# Designing a nanobody against a bacterial GIY-YIG domain-containing protein

Target sequence: MAEQSWVVYLLKCGDNTLYCGVTNDLDRRLRQHNGEIKGGAKYTQARRPCELVYQEGCEDKSSAMKREYNLKQLSRIQKERLFERGA

Starting nanobody, numbered sequentially like the target: QVQLQESGGGLVQAGGSLTLSCAVSGLDVEYFAMGWFRQAPGKEREFVAAIYPLGDTTYYTDSVKGRFTISRDNAKNTVFLQMNSLKPEDTAVYYCAASKKGRVTYYSDESEYAYWGQGTQVTVSS

Predicted structure:
Amino acid sequence: MAEQSWVVYLLKCGDNTLYCGVTNDLDRRLRQHNGEIKGGAKYTQARRPCELVYQEGCEDKSSAMKREYNLKQLSRIQKERLFERGA
Amino acid sequence: QVQLQESGGGLVQAGGSLTLSCAVSGLDVEYFAMGWFRQAPGKEREFVAAIYPLGDTTYYTDSVKGRFTISRDNAKNTVFLQMNSLKPEDTAVYYCAASKKGRVTYYSDESEYAYWGQGTQVTVSS
Repeated sequence: MAEQSWVVYLLKCGDNTLYCGVTNDLDRRLRQHNGEIKGGAKYTQARRPCELVYQEGCEDKSSAMKREYNLKQLSRIQKERLFERGA
Repeated sequence: QVQLQESGGGLVQAGGSLTLSCAVSGLDVEYFAMGWFRQAPGKEREFVAAIYPLGDTTYYTDSVKGRFTISRDNAKNTVFLQMNSLKPEDTAVYYCAASKKGRVTYYSDESEYAYWGQGTQVTVSS
């Protein structure tokens, strides 16, 4: 039932940089990043507003952390191709 | 226009193997989550396997783990499902699917997939 609790995501921040994170509660985490509630990250706090541009569900925390590491190694162009296109 | 076309289905004896192919045009399979679903007679369509964009991260429903392998060939823009040790309960129409752009919140949820093939029949005789 709770097979999709972990998510890896990308934010596009106000300075056009990308932030990659993992969470088990994406809606709450986004509110934290954008200052609606406490608990944001120093990186995104300095670069608000941050827009969710990509997300993928993972089976568990370990899978999410491995996937986060892999996404962080990608070029900007590769990351853009995950979410930019098109209409 | 996005088009997904499955092939490779057929009749096979229990214990046998089949490879399904999904030829894709109109999107780059490397940058989408790709999935296989199946629908047995009288049942709802169910998740079989998924492969995530950019890499080899894969997920499988429990009943096929160790027997089925999803893969893709980015140069041919084609997704595969290698099915080994087939059982009569694997009999179904198999569908290839591609995610909505920018997300697959949960890989086994049909609503996360925007593009679907027409399916290929796999029949496993006992």

All structures and binding effects here are model predictions, not experimental findings.

## CDR3 and CDR2 contacts around target Leu82

Step 1. How does tyrosine in place of the binder's CDR3 Lys101 compare with the starting design?

Prediction: Binding is likely comparable. Lysine hydrogen-bonds to the backbone of target Arg81 and rests against Phe83, while tyrosine lies against Glu84 and Arg85, apparently an even trade. The start remains the working design.

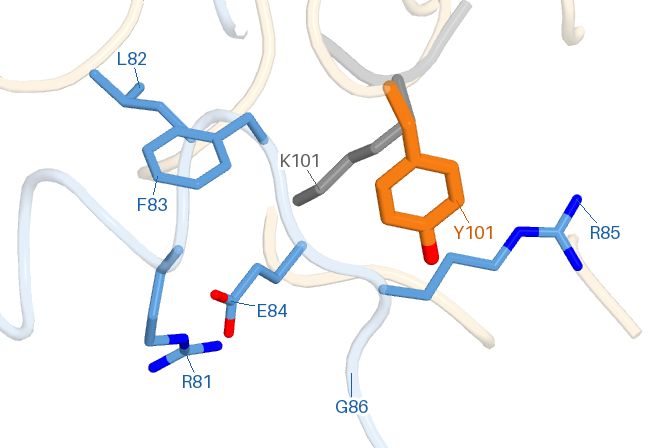
Tyrosine in place of Lys101 near target Arg81 to Gly86, with the old side chain gray, the new one orange and the target blue. The close-ups each come from a single predicted structure, whose polar contacts are dashed; the text follows the consensus of the predictions, so the two can differ.

Step 2. With tyrosine in place of Pro53 in CDR2, does binding stay the same?

Prediction: No, it falls sharply. Proline touches target Leu82, and its backbone hydrogen-bonds to Arg67. The variant cannot be placed reliably, perhaps because the ring is too bulky. Proline stays.

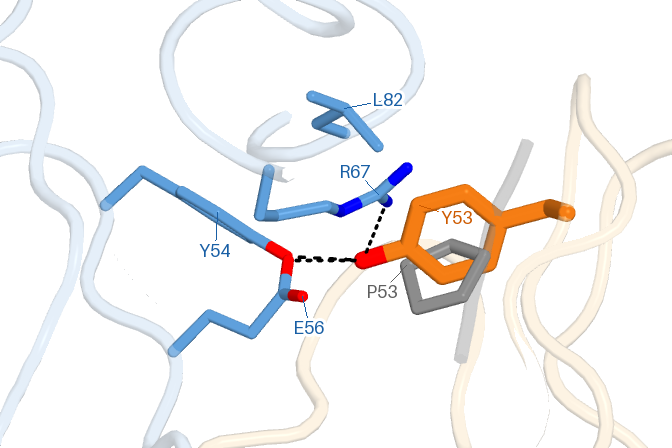
Tyrosine in place of Pro53, with target Tyr54, Glu56, Arg67 and Leu82.

Step 3. Is binding lower or higher with isoleucine in place of Gly102 in CDR3?

Prediction: Lower. Glycine makes backbone-to-backbone hydrogen bonds with target Gln55 and Leu82. Isoleucine yields no dependable pose, and so close an approach may leave no room for its side chain.

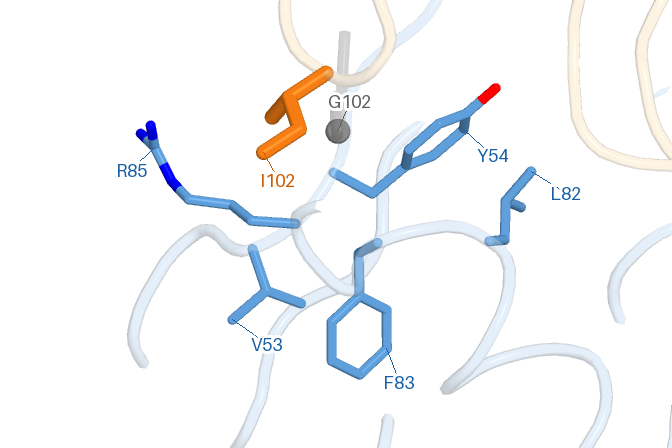
Isoleucine in place of Gly102, with target Val53, Tyr54, Leu82 and Phe83.

Step 4. What happens to binding with tyrosine in place of Gly102?

Prediction: It decreases, again without a trustworthy pose. Branched and aromatic replacements both fare worse, suggesting that glycine's small size or backbone flexibility matters. Glycine stays.

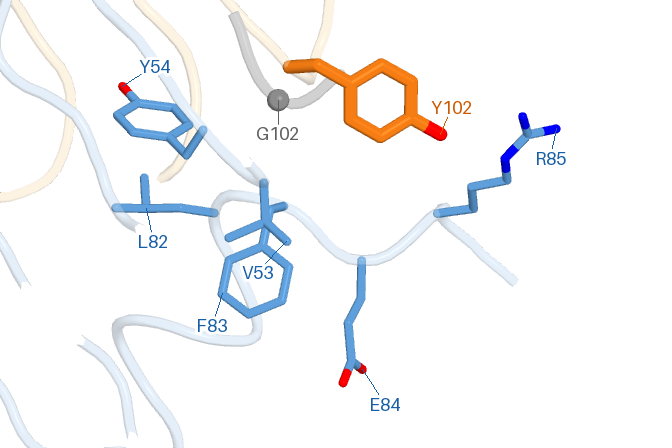
Tyrosine in place of Gly102, with target Val53, Tyr54 and Leu82 to Arg85.

Step 5. Does tryptophan in place of Lys101 lose or gain affinity?

Prediction: Neither, to any clear degree. Like tyrosine, it exchanges lysine's contacts with target Arg81 and Phe83 for packing against Glu84 and Arg85. This position seems to tolerate large rings without rewarding them, and lysine stays.

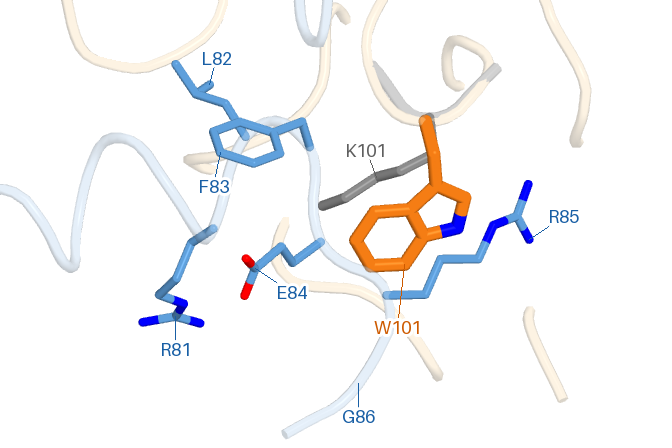
Tryptophan in place of Lys101, with target Arg81 to Gly86.

Step 6. What is expected from valine in place of Pro53 together with arginine in place of Lys101?

Prediction: Binding is likely impaired. Valine preserves proline's contacts with target Arg67 and Leu82. Arginine retains lysine's contacts, adds a hydrogen bond to the backbone of target Glu84, and lies against Glu84 and Arg85. These contacts do not explain the loss, which cannot be assigned to either replacement. Both are dropped.

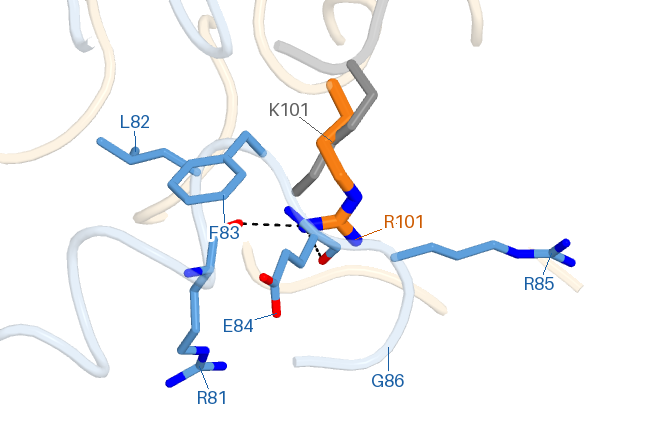
Arginine in place of Lys101, with target Arg81 to Gly86.

## Along the target's Gln55 to Gly57 strand

Step 7. Is binding unchanged with arginine in place of Tyr52 in CDR2?

Prediction: No, it increases. Tyrosine rests on target Glu56 and Gly57 and hydrogen-bonds to the Gly57 backbone. Arginine instead forms a salt bridge with Glu56, which plausibly outweighs the repulsion from lying against target Arg67. Contact with target Leu82 also passes from binder Pro53 to Tyr31. Arg52 joins the working design.

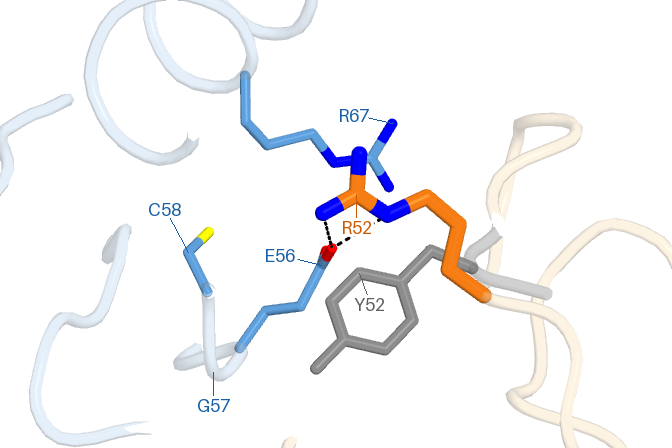
Arginine in place of Tyr52, with target Glu56, Gly57, Cys58 and Arg67.

Step 8. Is binding lower or higher with valine in place of Thr105 in CDR3?

Prediction: Higher. Threonine hydrogen-bonds to target Gln55, whereas the similarly sized valine nestles against Val7 and Gln55. Binder Arg103 gains a hydrogen bond to Gln55, so the design may add nonpolar contact while still giving the glutamine a partner. Val105 is carried forward.

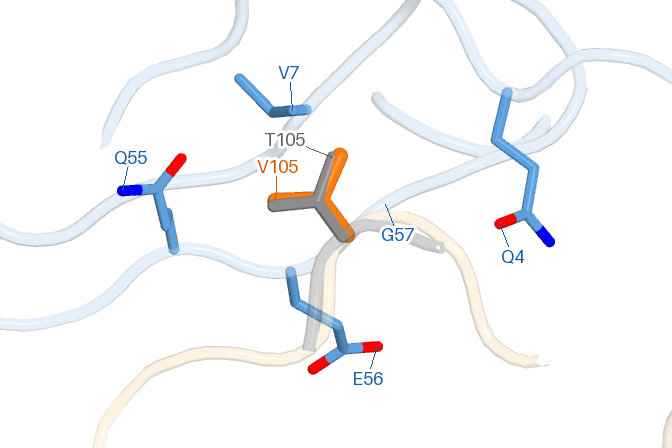
Valine in place of Thr105, with target Val7 and Gln55 to Gly57.

Step 9. What does serine in place of Tyr107 in CDR3 do to binding?

Prediction: Binding decreases. Tyrosine touches target Met1 and hydrogen-bonds to Glu56, while the shorter serine bonds to Glu3 instead. Binder Arg52 shifts from target Arg67 toward Gly57, and binder Val105 loses target Val7. The ring may help hold its neighbors in position, and it stays.

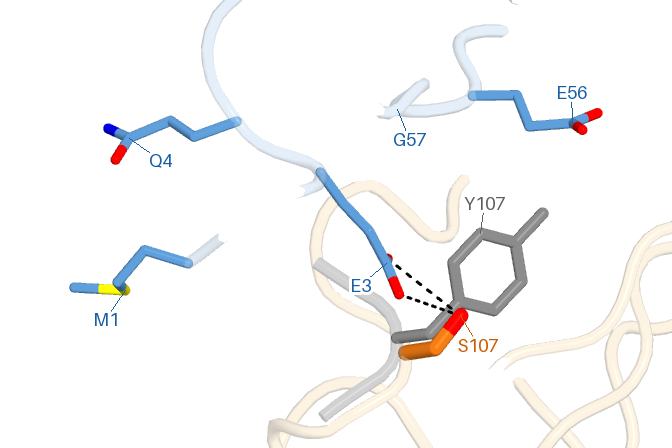
Serine in place of Tyr107, with target Met1, Glu3, Gln4, Glu56 and Gly57.

Step 10. Does tryptophan in place of Arg52 lose or gain affinity against the working design?

Prediction: It loses affinity. Tryptophan covers target Glu56 and hydrogen-bonds to the Gly57 backbone, much as tyrosine does. A neutral ring cannot form the salt bridge, which is the likely cost. Arginine stays.

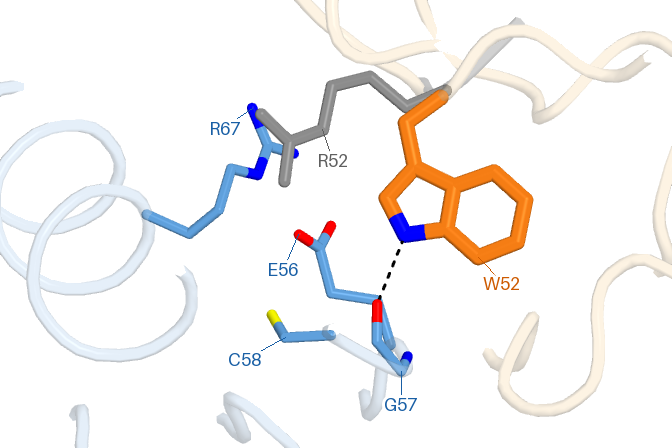
Tryptophan in place of Arg52, with target Glu56, Gly57, Cys58 and Arg67.

Step 11. How does the design fare with lysine in place of Tyr59 in CDR2 and histidine in place of Arg103 in CDR3?

Prediction: Binding is likely impaired. Tyrosine lies against target Met1 and Glu59, but lysine only grazes Gln4. Histidine still touches target Gln55 but lacks arginine's hydrogen bond. Either loss could matter, even though binder Arg52 gains a bond to the target's Gly57 backbone. Neither replacement is kept.

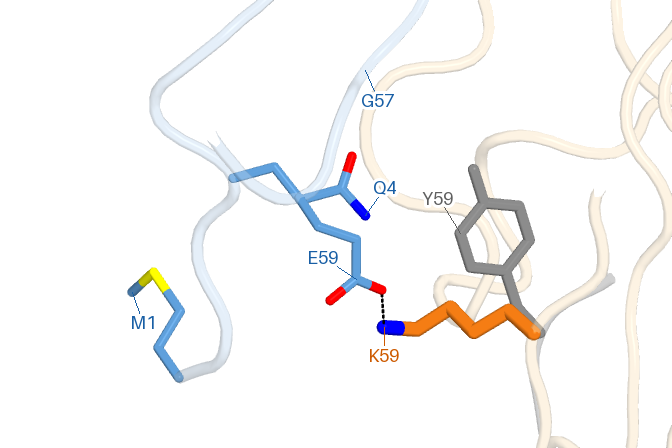
Lysine in place of Tyr59, with target Met1, Gln4, Gly57 and Glu59.

Step 12. If glutamate in place of Arg52 is the only change, does binding stay the same?

Prediction: No, it decreases. Glutamate forms a salt bridge with target Arg67 but sits beside the like-charged Glu56, reversing arginine's arrangement. Other contacts reshuffle, and binder Arg103 loses its hydrogen bond to target Gln55. Pairing with Glu56 appears more valuable, so arginine stays.

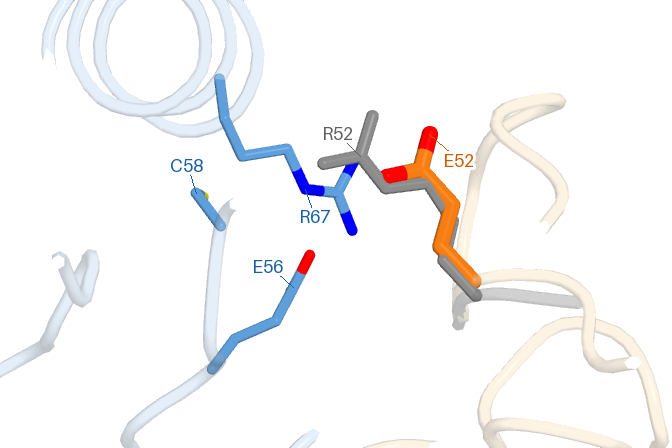
Glutamate in place of Arg52, with target Glu56, Cys58 and Arg67.

## The Arg85 loop and the Glu56 strand

Step 13. Is binding lower or higher with tyrosine in place of Phe32 in CDR1 and glutamate in place of Lys101?

Prediction: Higher. Phenylalanine has no steady target contact, and tyrosine just brushes target Arg85. Lysine by now touches target Phe83 and Glu84 and bonds to the Glu84 backbone, while glutamate lies against Phe83 and Arg85. Arg85 also gains packing from binder Val2 and a hydrogen bond from binder Tyr115. A negative charge may suit this arginine, though no salt bridge appears and neither replacement is tested alone. Both enter the working design.

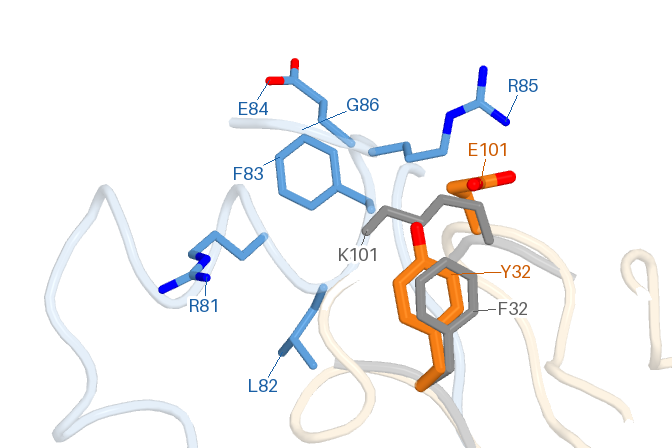
Tyrosine in place of Phe32 and glutamate in place of Lys101, with target Arg81 to Gly86.

Step 14. What happens to binding with glutamate in place of Arg52 in this working design?

Prediction: It drops steeply, and no reliable pose emerges. Giving up the salt bridge and facing target Glu56 with a like charge probably hurts, though the contacts cannot show why the penalty is larger here. Arginine stays.

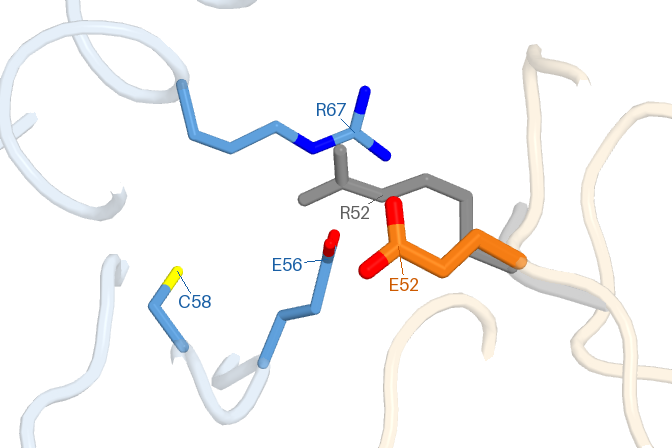
Glutamate in place of Arg52, laid onto the earlier design's pose, with target Glu56, Cys58 and Arg67.

Step 15. Does tyrosine in place of Arg52 lose or gain affinity?

Prediction: It loses a great deal. Tyrosine touches target Glu56, Gly57 and Arg67 and bonds to the Gly57 backbone, but the salt bridge is gone and the pose shifts. Binder Lys65 now pairs with target Glu59, while binder Val2, Tyr31 and Glu101 lose target Arg85, Leu82 and Phe83, respectively. Arg52 may anchor the whole arrangement, and it stays.

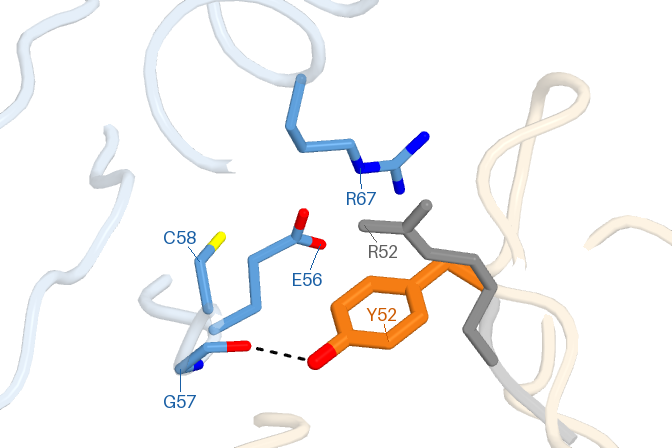
Tyrosine in place of Arg52, with target Glu56, Gly57, Cys58 and Arg67.

Step 16. What is expected from tyrosine in place of Leu27 in CDR1 with isoleucine in place of Val105?

Prediction: Binding is likely much impaired. Tyrosine rests against target Arg85, which leucine only skims, and isoleucine adds Glu56 and Gly57 to valine's contacts. Binder Glu101 gains a salt bridge with target Arg85 but loses Phe83, and binder Tyr106 loses target Ser5. Crowding is possible, but the contacts neither explain so large a drop nor single out one replacement. Both are dropped.

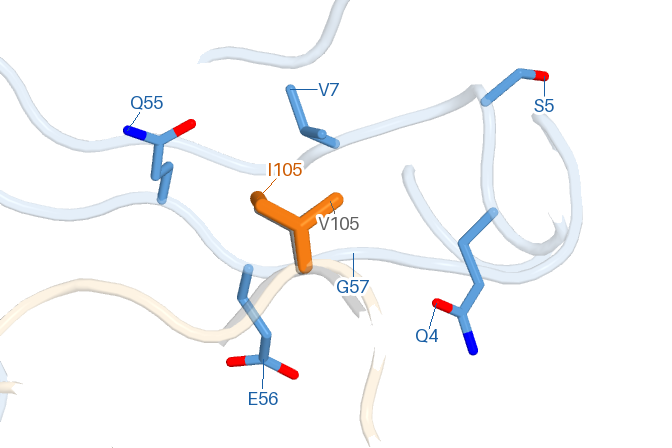
Isoleucine in place of Val105, with target Val7 and Gln55 to Gly57.

## What this target wants from a binder

The best design comes from step 13. It carries Tyr32, Arg52, Glu101 and Val105, has a confidently modelled interface, and is predicted to bind far better than the start.

Final sequence: QVQLQESGGGLVQAGGSLTLSCAVSGLDVEYYAMGWFRQAPGKEREFVAAIRPLGDTTYYTDSVKGRFTISRDNAKNTVFLQMNSLKPEDTAVYYCAASKEGRVVYYSDESEYAYWGQGTQVTVSS

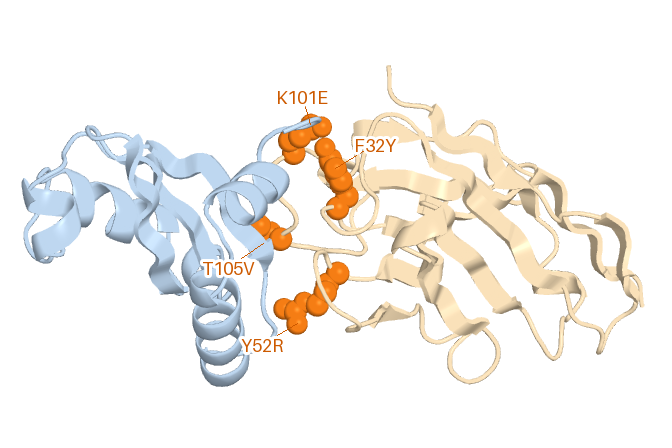
The final complex, with the target pale blue, the binder pale orange and the side chains that differ from the start as orange spheres.

The predictions favor a CDR3 whose backbone pairs with the target's Gln55 to Gly57 strand through Gly102 and Val104, with nonpolar Val105 against target Val7. In CDR2, they favor arginine at 52 to pair with target Glu56, while the backbones of Pro53 and Leu54 bond to target Arg67.

On the neighboring helix, binder Asp28 pairs with target Arg81, and binder Tyr31 and Leu54 cover target Leu82, though Asp28, Tyr31 and Leu54 are never varied. Binder position 101 is tolerant, and glutamate there is favored in combination with Tyr32, as Val2 and Tyr115 gather around target Arg85.

The predictions argue against bulky side chains at binder position 102, tyrosine at 53, aromatic or acidic residues at 52, and serine in place of Tyr107. Extra contacts alone do not ensure better predicted binding.